The binder, an antibody Fv, covered a mixed surface on the molybdopterin synthase sulfur carrier subunit from Bacillales: a hydrophobic patch of strand residues, a charged helix with the acidic loop that follows it, and the C-terminal tail. All effects on binding were estimated from modeled structures, and none was tested by experiment.

Target sequence: MNKILFFAHLRDEVGEESVQLEVAGKTVAEVKAIVAEQYKVAKLDTAMTAINEEFAPNEEVIQDGDVIALIPPVSGG

Starting design: VH: EVQLVESGGGLVQPGGSLRLSCAASEISLSDATLRWVRQAPGKGLEWVSDIAGESFAIYADSVKGRFSISRDNSKNTMYLQMSDLRAEDTAVYYCARELRKRGELSSVWGQGTTVTVSS VL: DIQMTQSPASLSASVGDRVTISCQASQDIDKFVNWYQHKPGRAPKLLIFDASKLQTGVPSRFSGSGSGTHFTLTISSLQPEDIATYYCLQYNSVFQTFGGGTKVEIK

Co-folded model of the target and the binder:
Amino acid sequence: MNKILFFAHLRDEVGEESVQLEVAGKTVAEVKAIVAEQYKVAKLDTAMTAINEEFAPNEEVIQDGDVIALIPPVSGG
Amino acid sequence: EVQLVESGGGLVQPGGSLRLSCAASEISLSDATLRWVRQAPGKGLEWVSDIAGESFAIYADSVKGRFSISRDNSKNTMYLQMSDLRAEDTAVYYCARELRKRGELSSVWGQGTTVTVSS
Amino acid sequence: DIQMTQSPASLSASVGDRVTISCQASQDIDKFVNWYQHKPGRAPKLLIFDASKLQTGVPSRFSGSGSGTHFTLTISSLQPEDIATYYCLQYNSVFQTFGGGTKVEIK
Repeated sequence: MNKILFFAHLRDEVGEESVQLEVAGKTVAEVKAIVAEQYKVAKLDTAMTAINEEFAPNEEVIQDGDVIALIPPVSGG
Repeated sequence: EVQLVESGGGLVQPGGSLRLSCAASEISLSDATLRWVRQAPGKGLEWVSDIAGESFAIYADSVKGRFSISRDNSKNTMYLQMSDLRAEDTAVYYCARELRKRGELSSVWGQGTTVTVSS
Repeated sequence: DIQMTQSPASLSASVGDRVTISCQASQDIDKFVNWYQHKPGRAPKLLIFDASKLQTGVPSRFSGSGSGTHFTLTISSLQPEDIATYYCLQYNSVFQTFGGGTKVEIK
């Protein structure tokens, strides 16, 4: 079981501060796809991801108990 | 009644440190995004920091590296540790609790605590 | 950094008047704007979230609209208790920014 935190407008699009999903063994990319589909969130593929407060690439594999943060990209000002 | 109450403000010299507290009553801080916002004299509101989850913190550039936000859910309290304080940090500091659930947004704010940085 | 330019900086109106406050974003921020009311000596209060959604417990005379770069807060019939400064806040970015505020007074 993994807690997924949402930041900025992603909280609004999901409708929750956080969710819990069974995603251990999946990559960051797969988690983004699952969340985008389940909560109807657009453009989640460009979100930055932190695992346990350290930024992680799309290829990183989720372990049980990991806390995942999805963060809108900071560029675009 | 549901309340957030800030404390720990005061007069401090430049370069000094101060710890603000934000205590909640009749509402839980657990699972909510917690926020500090400040208002300098004669100015508008300025976002300072958010904390999500247990310890995931984001800071405004103006305070990054000098301020540290934290929470203690067992005491239903949030903190802002401020160090290397500067004159431009003089403001009323507000804490806020925001929770997005089932599409709704709950937003509760405190009445503020004043920090004055002066030599 | 996303700038929010709020106008007017201040206004005076009579009880019962329609009041409109606008906020302009420096880039497209979709609908990711909140509106807050702040009275001196009081806690700020959320009025509108997601540009147009009225917060529970907020009088229906308050409404919000807009998307992209231009947003408005409207008070359909100004009441004495609406004397306050009003702020927009963008949350398109984790680095959130408030508008400069609009001070509303009664004539």

Numbering runs sequentially along each chain, without an antibody scheme. Binder residues are marked heavy or light, and all others belong to the target. At the start, heavy Phe56 lay on the patch formed by Phe7, Ala50, Ala69 and Ile71, CDR-H3 ran along the stretch from Arg11 to Glu17, and the light chain met His9 and the tail. Each mutant was made from, and compared with, the best design so far, called the parent.

Heavy Arg100Ser, in CDR-H3, left predicted affinity about as it was. The arginine had lain along Arg11 to Glu17 and formed a salt bridge with Asp12, whereas serine only grazed the site. New hydrogen bonds from light Tyr91 to Asp12 and from light Gln27 to Ser75 may have compensated. The parent was kept.

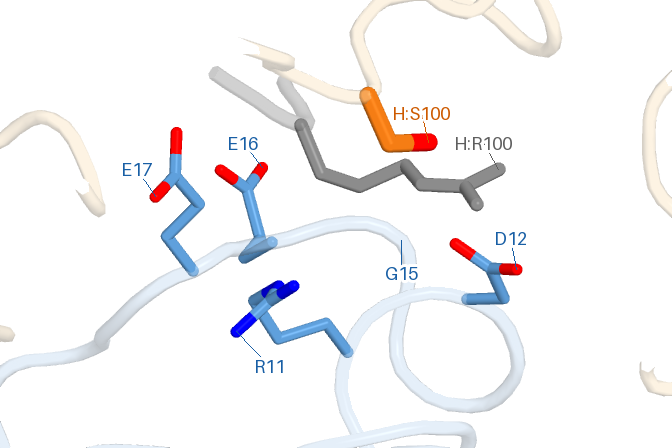
Heavy Arg100Ser beside target Arg11, Asp12 and Gly15 to Glu17, with the old side chain gray, the new one orange and the target blue. These views use one predicted model apiece and draw its polar contacts as dashes; only those that persist from model to model count as bonds in the text.

Predicted affinity for the light Gln96Glu mutant went up. This CDR-L3 glutamine had made no lasting contact, but glutamate formed a salt bridge with Arg11, and light Val94 gained packing against Ile71. An acid plausibly suited a spot where Arg11 sat close to another positive charge, heavy Arg35. This mutant became the parent.

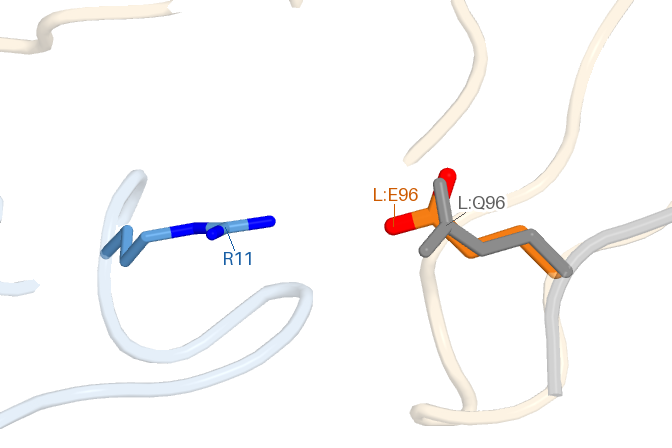
Light Gln96Glu with target Arg11.

Modeling placed heavy Ala52Phe, in CDR-H2, below the parent. Alanine had rested against Phe7, and the ring reached Arg11 as well, but heavy Thr33 lost its packing on Arg11 and light Lys31 lost a salt bridge to Asp12. The larger side chain may have crowded its neighbors, and it was dropped.

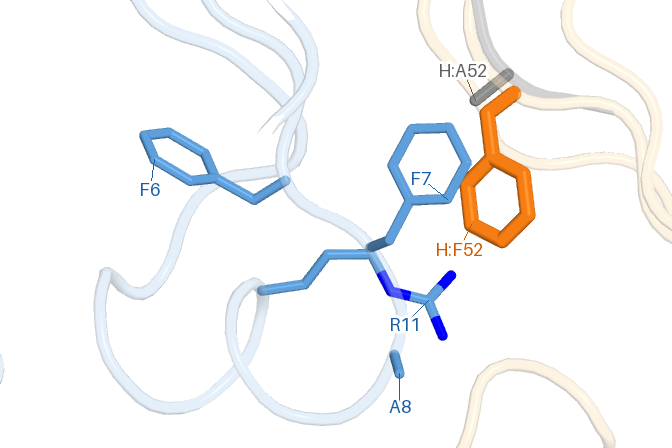
Heavy Ala52Phe among target Phe6, Phe7, Ala8 and Arg11.

For heavy Arg100Glu + Lys101Tyr, predicted binding fell sharply. Glutamate still touched Asp12 but gave up the salt bridge and the backbone hydrogen bonds with Glu17, while heavy position 101 stayed peripheral with either side chain. Adding an acid to an already acidic stretch was the likelier cause, though the two changes were not separated.

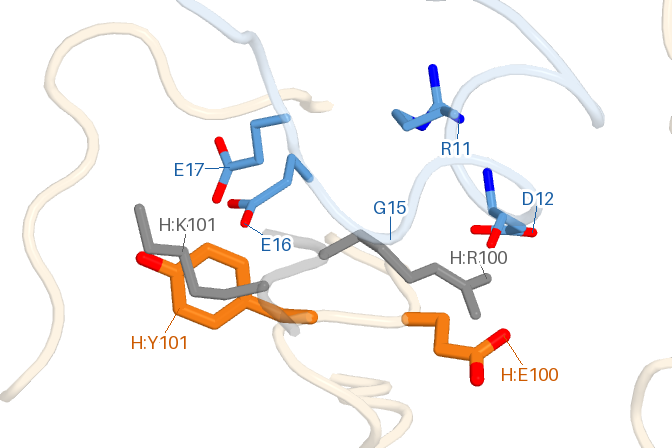
Heavy Arg100Glu + Lys101Tyr near target Arg11, Asp12 and Gly15 to Glu17.

After heavy Thr33Arg + Asp50Tyr + Ala52Trp + Arg100Thr, computed affinity was far lower. In the parent, heavy Thr33 had hydrogen-bonded to Arg11 and Glu17, and heavy Asp50 had paired with Arg11. The mutant put positive charge and bulk around that target arginine, but it had no reliable docked structure, and no single change could be blamed.

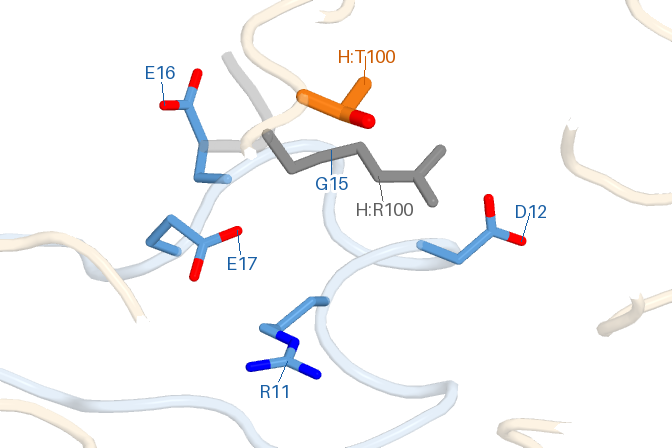
Heavy Arg100Thr, overlaid on the parent's pose, by target Arg11, Asp12 and Gly15 to Glu17.

Heavy Thr33Ala + heavy Ala52Leu + heavy Glu98Lys + light Val94Thr greatly weakened predicted affinity. Its placement on the target was too uncertain to read contacts from. Chemically, the set removed the heavy Thr33 hydroxyl, reversed a charge in CDR-H3, and altered two side chains that had lain against Phe7. Any of these could have contributed.

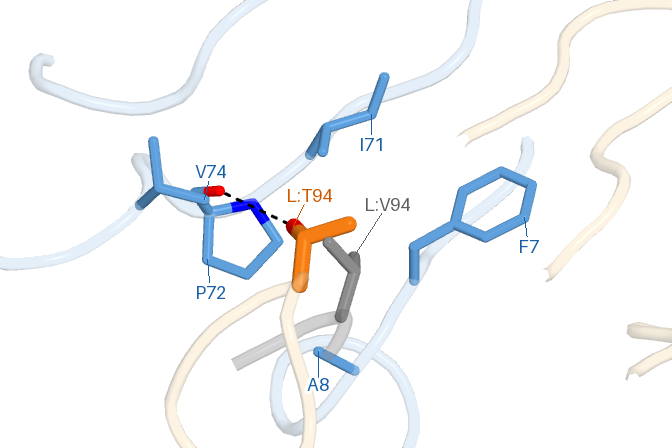
Light Val94Thr with target Phe7, Ala8, Ile71, Pro72 and Val74.

Predicted affinity for light Lys31His + Asn92Leu stayed about the same. Histidine in CDR-L1 lost the lysine's salt bridge to Asp12, while leucine in CDR-L3 packed against His9, which asparagine had only brushed. The loss and gain may have cancelled, or both may have been minor. Neither change was retained.

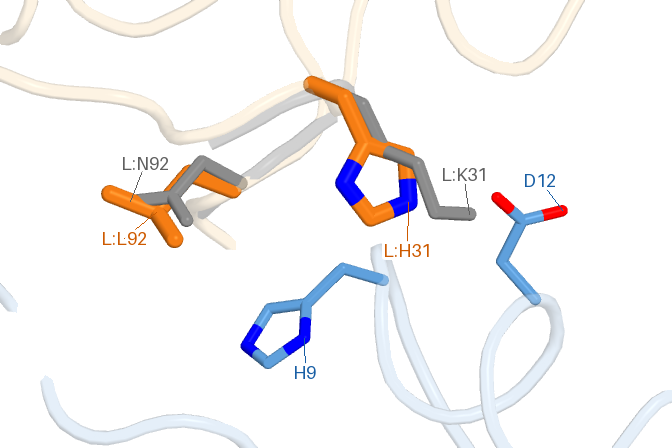
Light Lys31His + Asn92Leu beside target His9 and Asp12.

Heavy Arg102Gly + light Phe32Tyr + light Asn92Trp + light Ser93Asp came out above the parent in the predictions. Light Tyr32 kept the ring contact with His9, reached Asp12 and hydrogen-bonded to Glu13. Light Trp92 packed against His9 and added a hydrogen bond involving the backbone. Heavy Gly102 preserved the arginine's backbone bonds to Gly15 and Glu16, and light Asp93 remained marginal. Fuller coverage of the helix was a plausible reason, although no change was isolated. All four were carried forward.

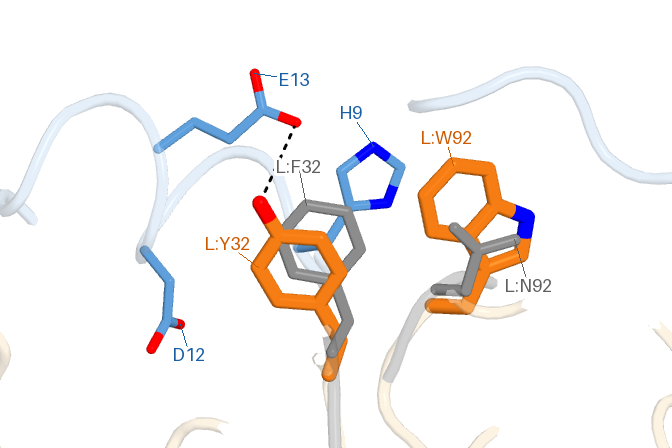
Light Phe32Tyr + Asn92Trp with target His9, Asp12 and Glu13.

With heavy Asp31Leu + heavy Ser55Leu + light Tyr32Met + light Phe95Trp, modeled binding dropped steeply. The set removed side chains that had made polar contacts with Lys3, Glu53 and Glu13, and enlarged the ring that had touched Val74. No dependable binding geometry emerged, so the damage could not be traced to one site.

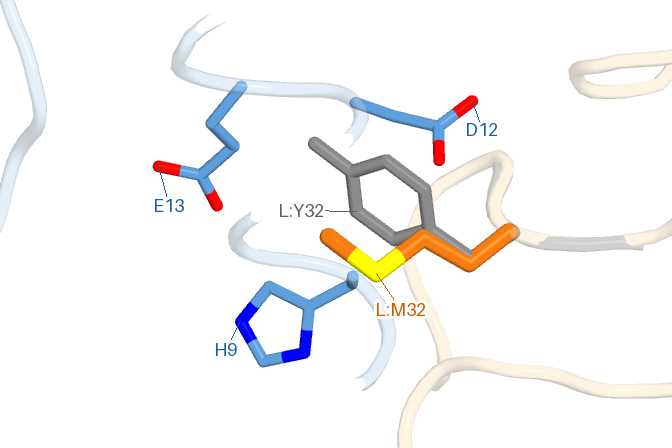
Light Tyr32Met, overlaid on the parent's pose, near target His9, Asp12 and Glu13.

After heavy Ser55Tyr, expected affinity was much lower. This CDR-H2 serine had hydrogen-bonded to Glu53 at the rim of the hydrophobic patch. Tyrosine merely leaned on Glu53, and neighboring heavy Phe56 lost contact with Ile71. The position appeared to need a small hydrogen-bond donor that left the phenylalanine room to settle, so serine stayed.

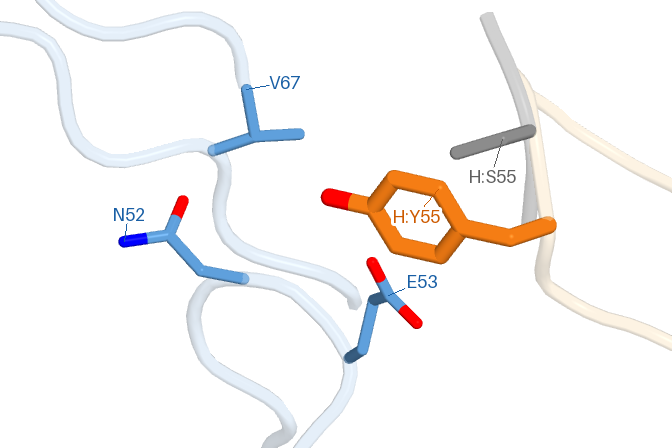
Heavy Ser55Tyr among target Asn52, Glu53 and Val67.

Light Asp50Gln, in CDR-L2, improved predicted affinity. Aspartate had sat against Asp12, like charge on like, and glutamine kept the contact without the charge. Heavy Glu98 also gained a salt bridge to Arg11, although CDR-H3 lost several backbone hydrogen bonds. Relief of repulsion was the simplest reading, and this mutant became the parent.

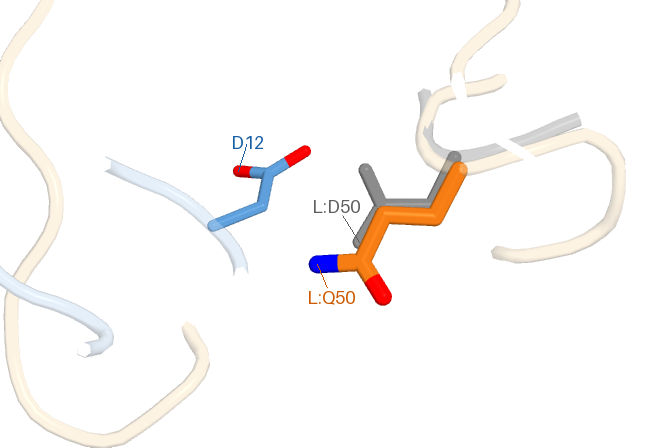
Light Asp50Gln against target Asp12.

Predicted affinity for heavy Ala52Val + heavy Leu99Lys + heavy Lys101Thr + light Tyr91Phe hardly moved. Heavy Val52 reached Leu5 as well as Phe7, and the two CDR-H3 side chains stayed at the margin. Light Phe91 lost the hydroxyl bond to Asp12 but kept its packing and its backbone bond to His9. Modest extra bulk at heavy position 52 was thus tolerated in this combination, but the parent stood.

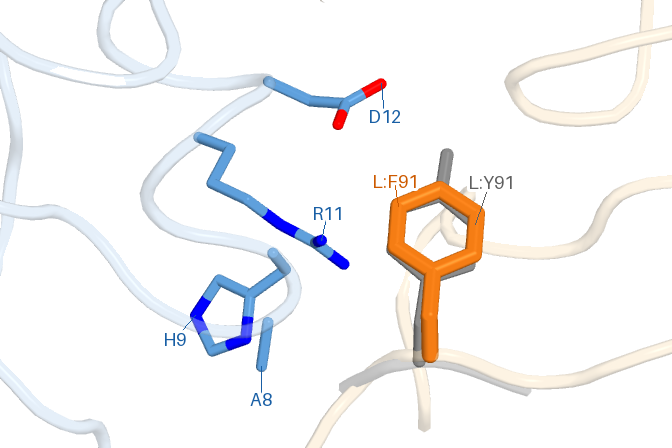
Light Tyr91Phe with target Ala8, His9, Arg11 and Asp12.

The calculations put light Glu96Gly roughly level with the parent. Its salt bridge to Arg11 disappeared, as did the one from heavy Glu98, and the contacts did not explain why this cost so little. The acid's earlier benefit may have depended on the surrounding design. Glutamate was kept, though it did not look essential.

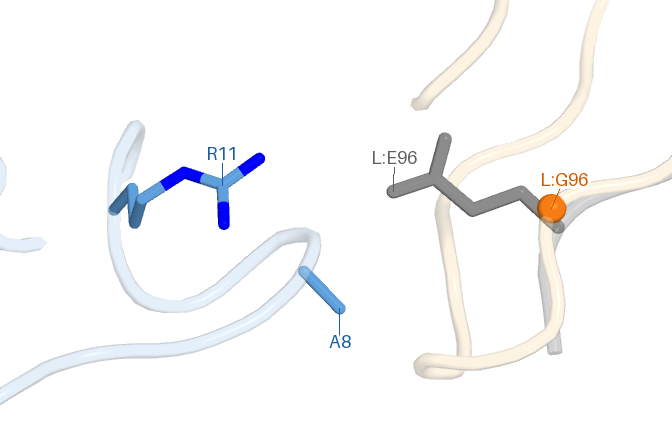
Light Glu96Gly near target Ala8 and Arg11.

For light Gln27Tyr, in CDR-L1, modeled binding showed no clear shift. Glutamine had hydrogen-bonded to Ser75 in the tail. Tyrosine packed there instead, and light Trp92 picked up a hydrogen bond to the same serine. The tail seemed to accept either arrangement, and the change was not adopted.

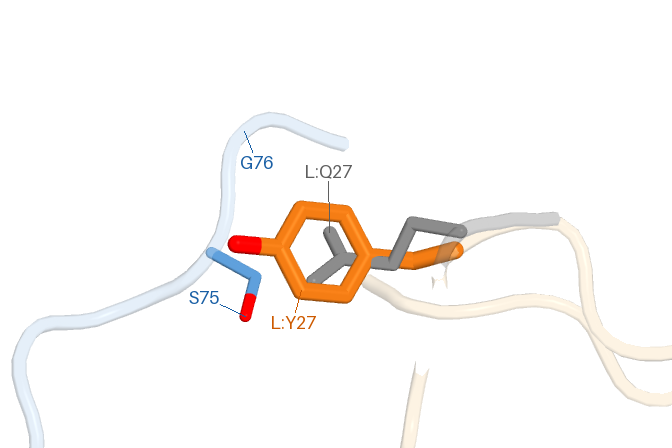
Light Gln27Tyr beside target Ser75 and Gly76.

After heavy Arg100Gly, computed affinity was far lower. In this parent the arginine had formed salt bridges with both Asp12 and Glu17, and glycine made almost no contact. A new bridge from heavy Arg97 to Glu17 did not make up for it. Because serine had been tolerated earlier, either the arginine had become more important or glycine left the loop too flexible. Arginine stayed.

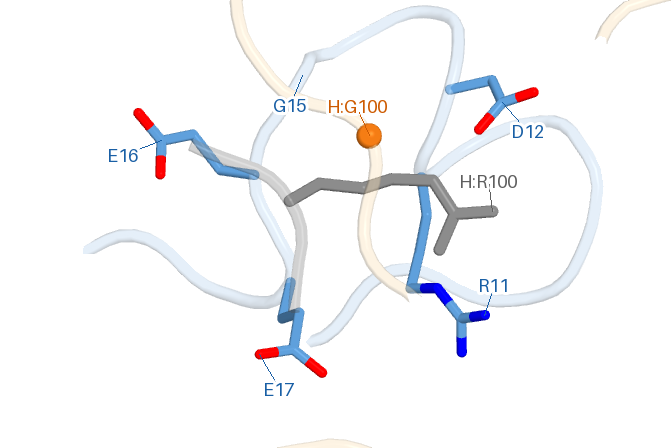
Heavy Arg100Gly with target Arg11, Asp12 and Gly15 to Glu17.

Heavy Leu99Val left predicted affinity essentially unchanged. Valine packed against Glu17, which leucine had only skimmed, and heavy Gly102 recovered its backbone bonds to Gly15 and Glu16. Meanwhile heavy Thr33 and heavy Glu98 lost their polar links to Arg11. This looked like an even trade, and the parent was kept.

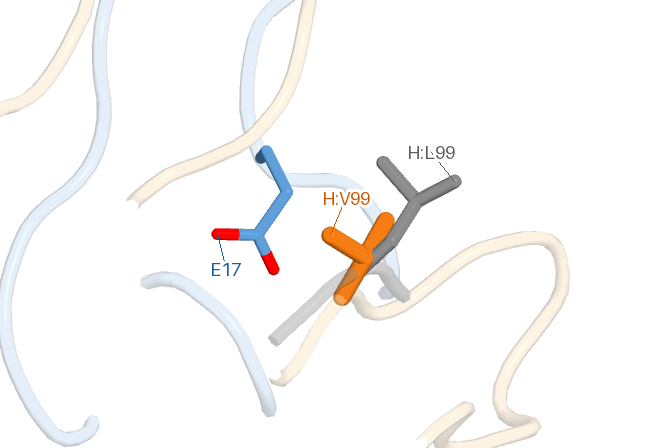
Heavy Leu99Val next to target Glu17.

Predicted affinity for light Tyr91Asn + Asp93Phe rose. Asparagine gave up the ring's packing but kept the backbone bond to His9 and a hydrogen bond to Asp12. Phenylalanine packed against Val74 and Ser75, where aspartate had hardly engaged, and light Val94 gained Pro72 while losing Phe7. A nonpolar face probably suited the proline- and valine-bearing tail, though the changes were tested only together. Both were carried forward.

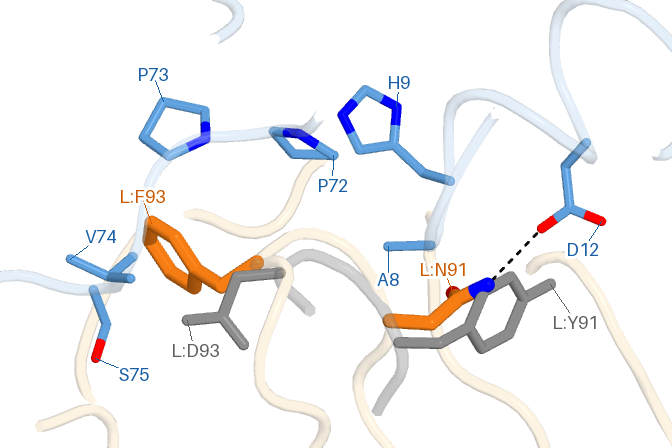
Light Tyr91Asn + Asp93Phe with target Ala8, His9, Asp12 and Pro72 to Ser75.

Heavy Asp31Tyr, in CDR-H1, fell below the parent in predicted affinity. Both side chains made only glancing contact with Lys3 and Glu17, so the contacts did not account for the decline. Aspartate had paired with Lys3 in the starting design and may still have offered some attraction. It was retained.

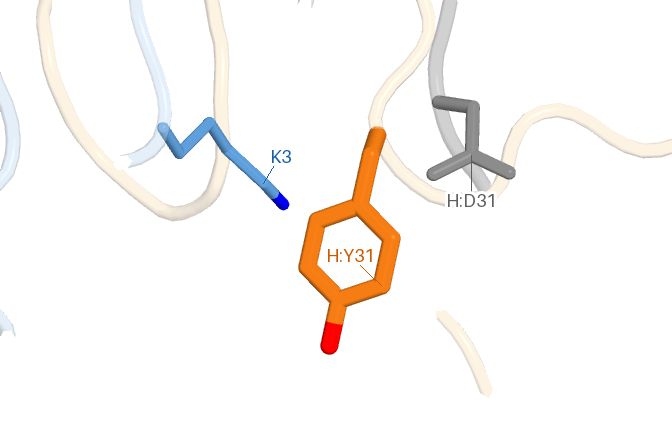
Heavy Asp31Tyr near target Lys3.

The best design overall was therefore the light Tyr91Asn + Asp93Phe mutant, which had a confidently modeled interface and far better predicted binding than the start. Relative to the start, it carried heavy Arg102Gly and light Phe32Tyr + Asp50Gln + Tyr91Asn + Asn92Trp + Ser93Phe + Gln96Glu.

Final design: VH: EVQLVESGGGLVQPGGSLRLSCAASEISLSDATLRWVRQAPGKGLEWVSDIAGESFAIYADSVKGRFSISRDNSKNTMYLQMSDLRAEDTAVYYCARELRKGGELSSVWGQGTTVTVSS VL: DIQMTQSPASLSASVGDRVTISCQASQDIDKYVNWYQHKPGRAPKLLIFQASKLQTGVPSRFSGSGSGTHFTLTISSLQPEDIATYYCLQNWFVFETFGGGTKVEIK

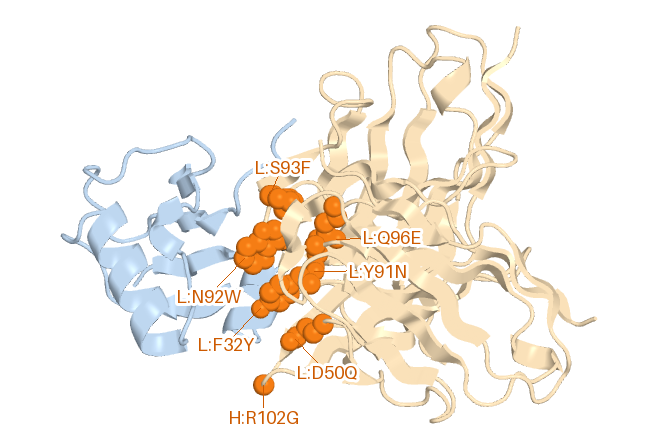
The whole final complex, with the target pale blue, the binder pale orange and side chains that differ from the start as orange spheres.

On the hydrophobic patch around Phe7, the predictions favored keeping heavy Phe56, itself never varied, with a small side chain at heavy 52 and serine at heavy 55 to bond with Glu53. Along the charged stretch they favored heavy Arg100 reaching Asp12 and Glu17, and neutral glutamine at light 50 beside Asp12. Arg11 was met by heavy Thr33, heavy Glu98 and light Glu96, the last helpful when introduced but later dispensable. On the evidence of combined changes, they also favored aromatics at light 32 and 92 around His9, a hydrogen-bonding residue at light 91, and phenylalanine at light 93 against the tail.

The predictions argued against aromatic bulk at heavy 31, 52 or 55, glycine at heavy 100, extra negative charge facing Asp12, and replacing several polar contacts at once. Added packing alone was a poor guide, since several mutants gained it without any rise in predicted affinity.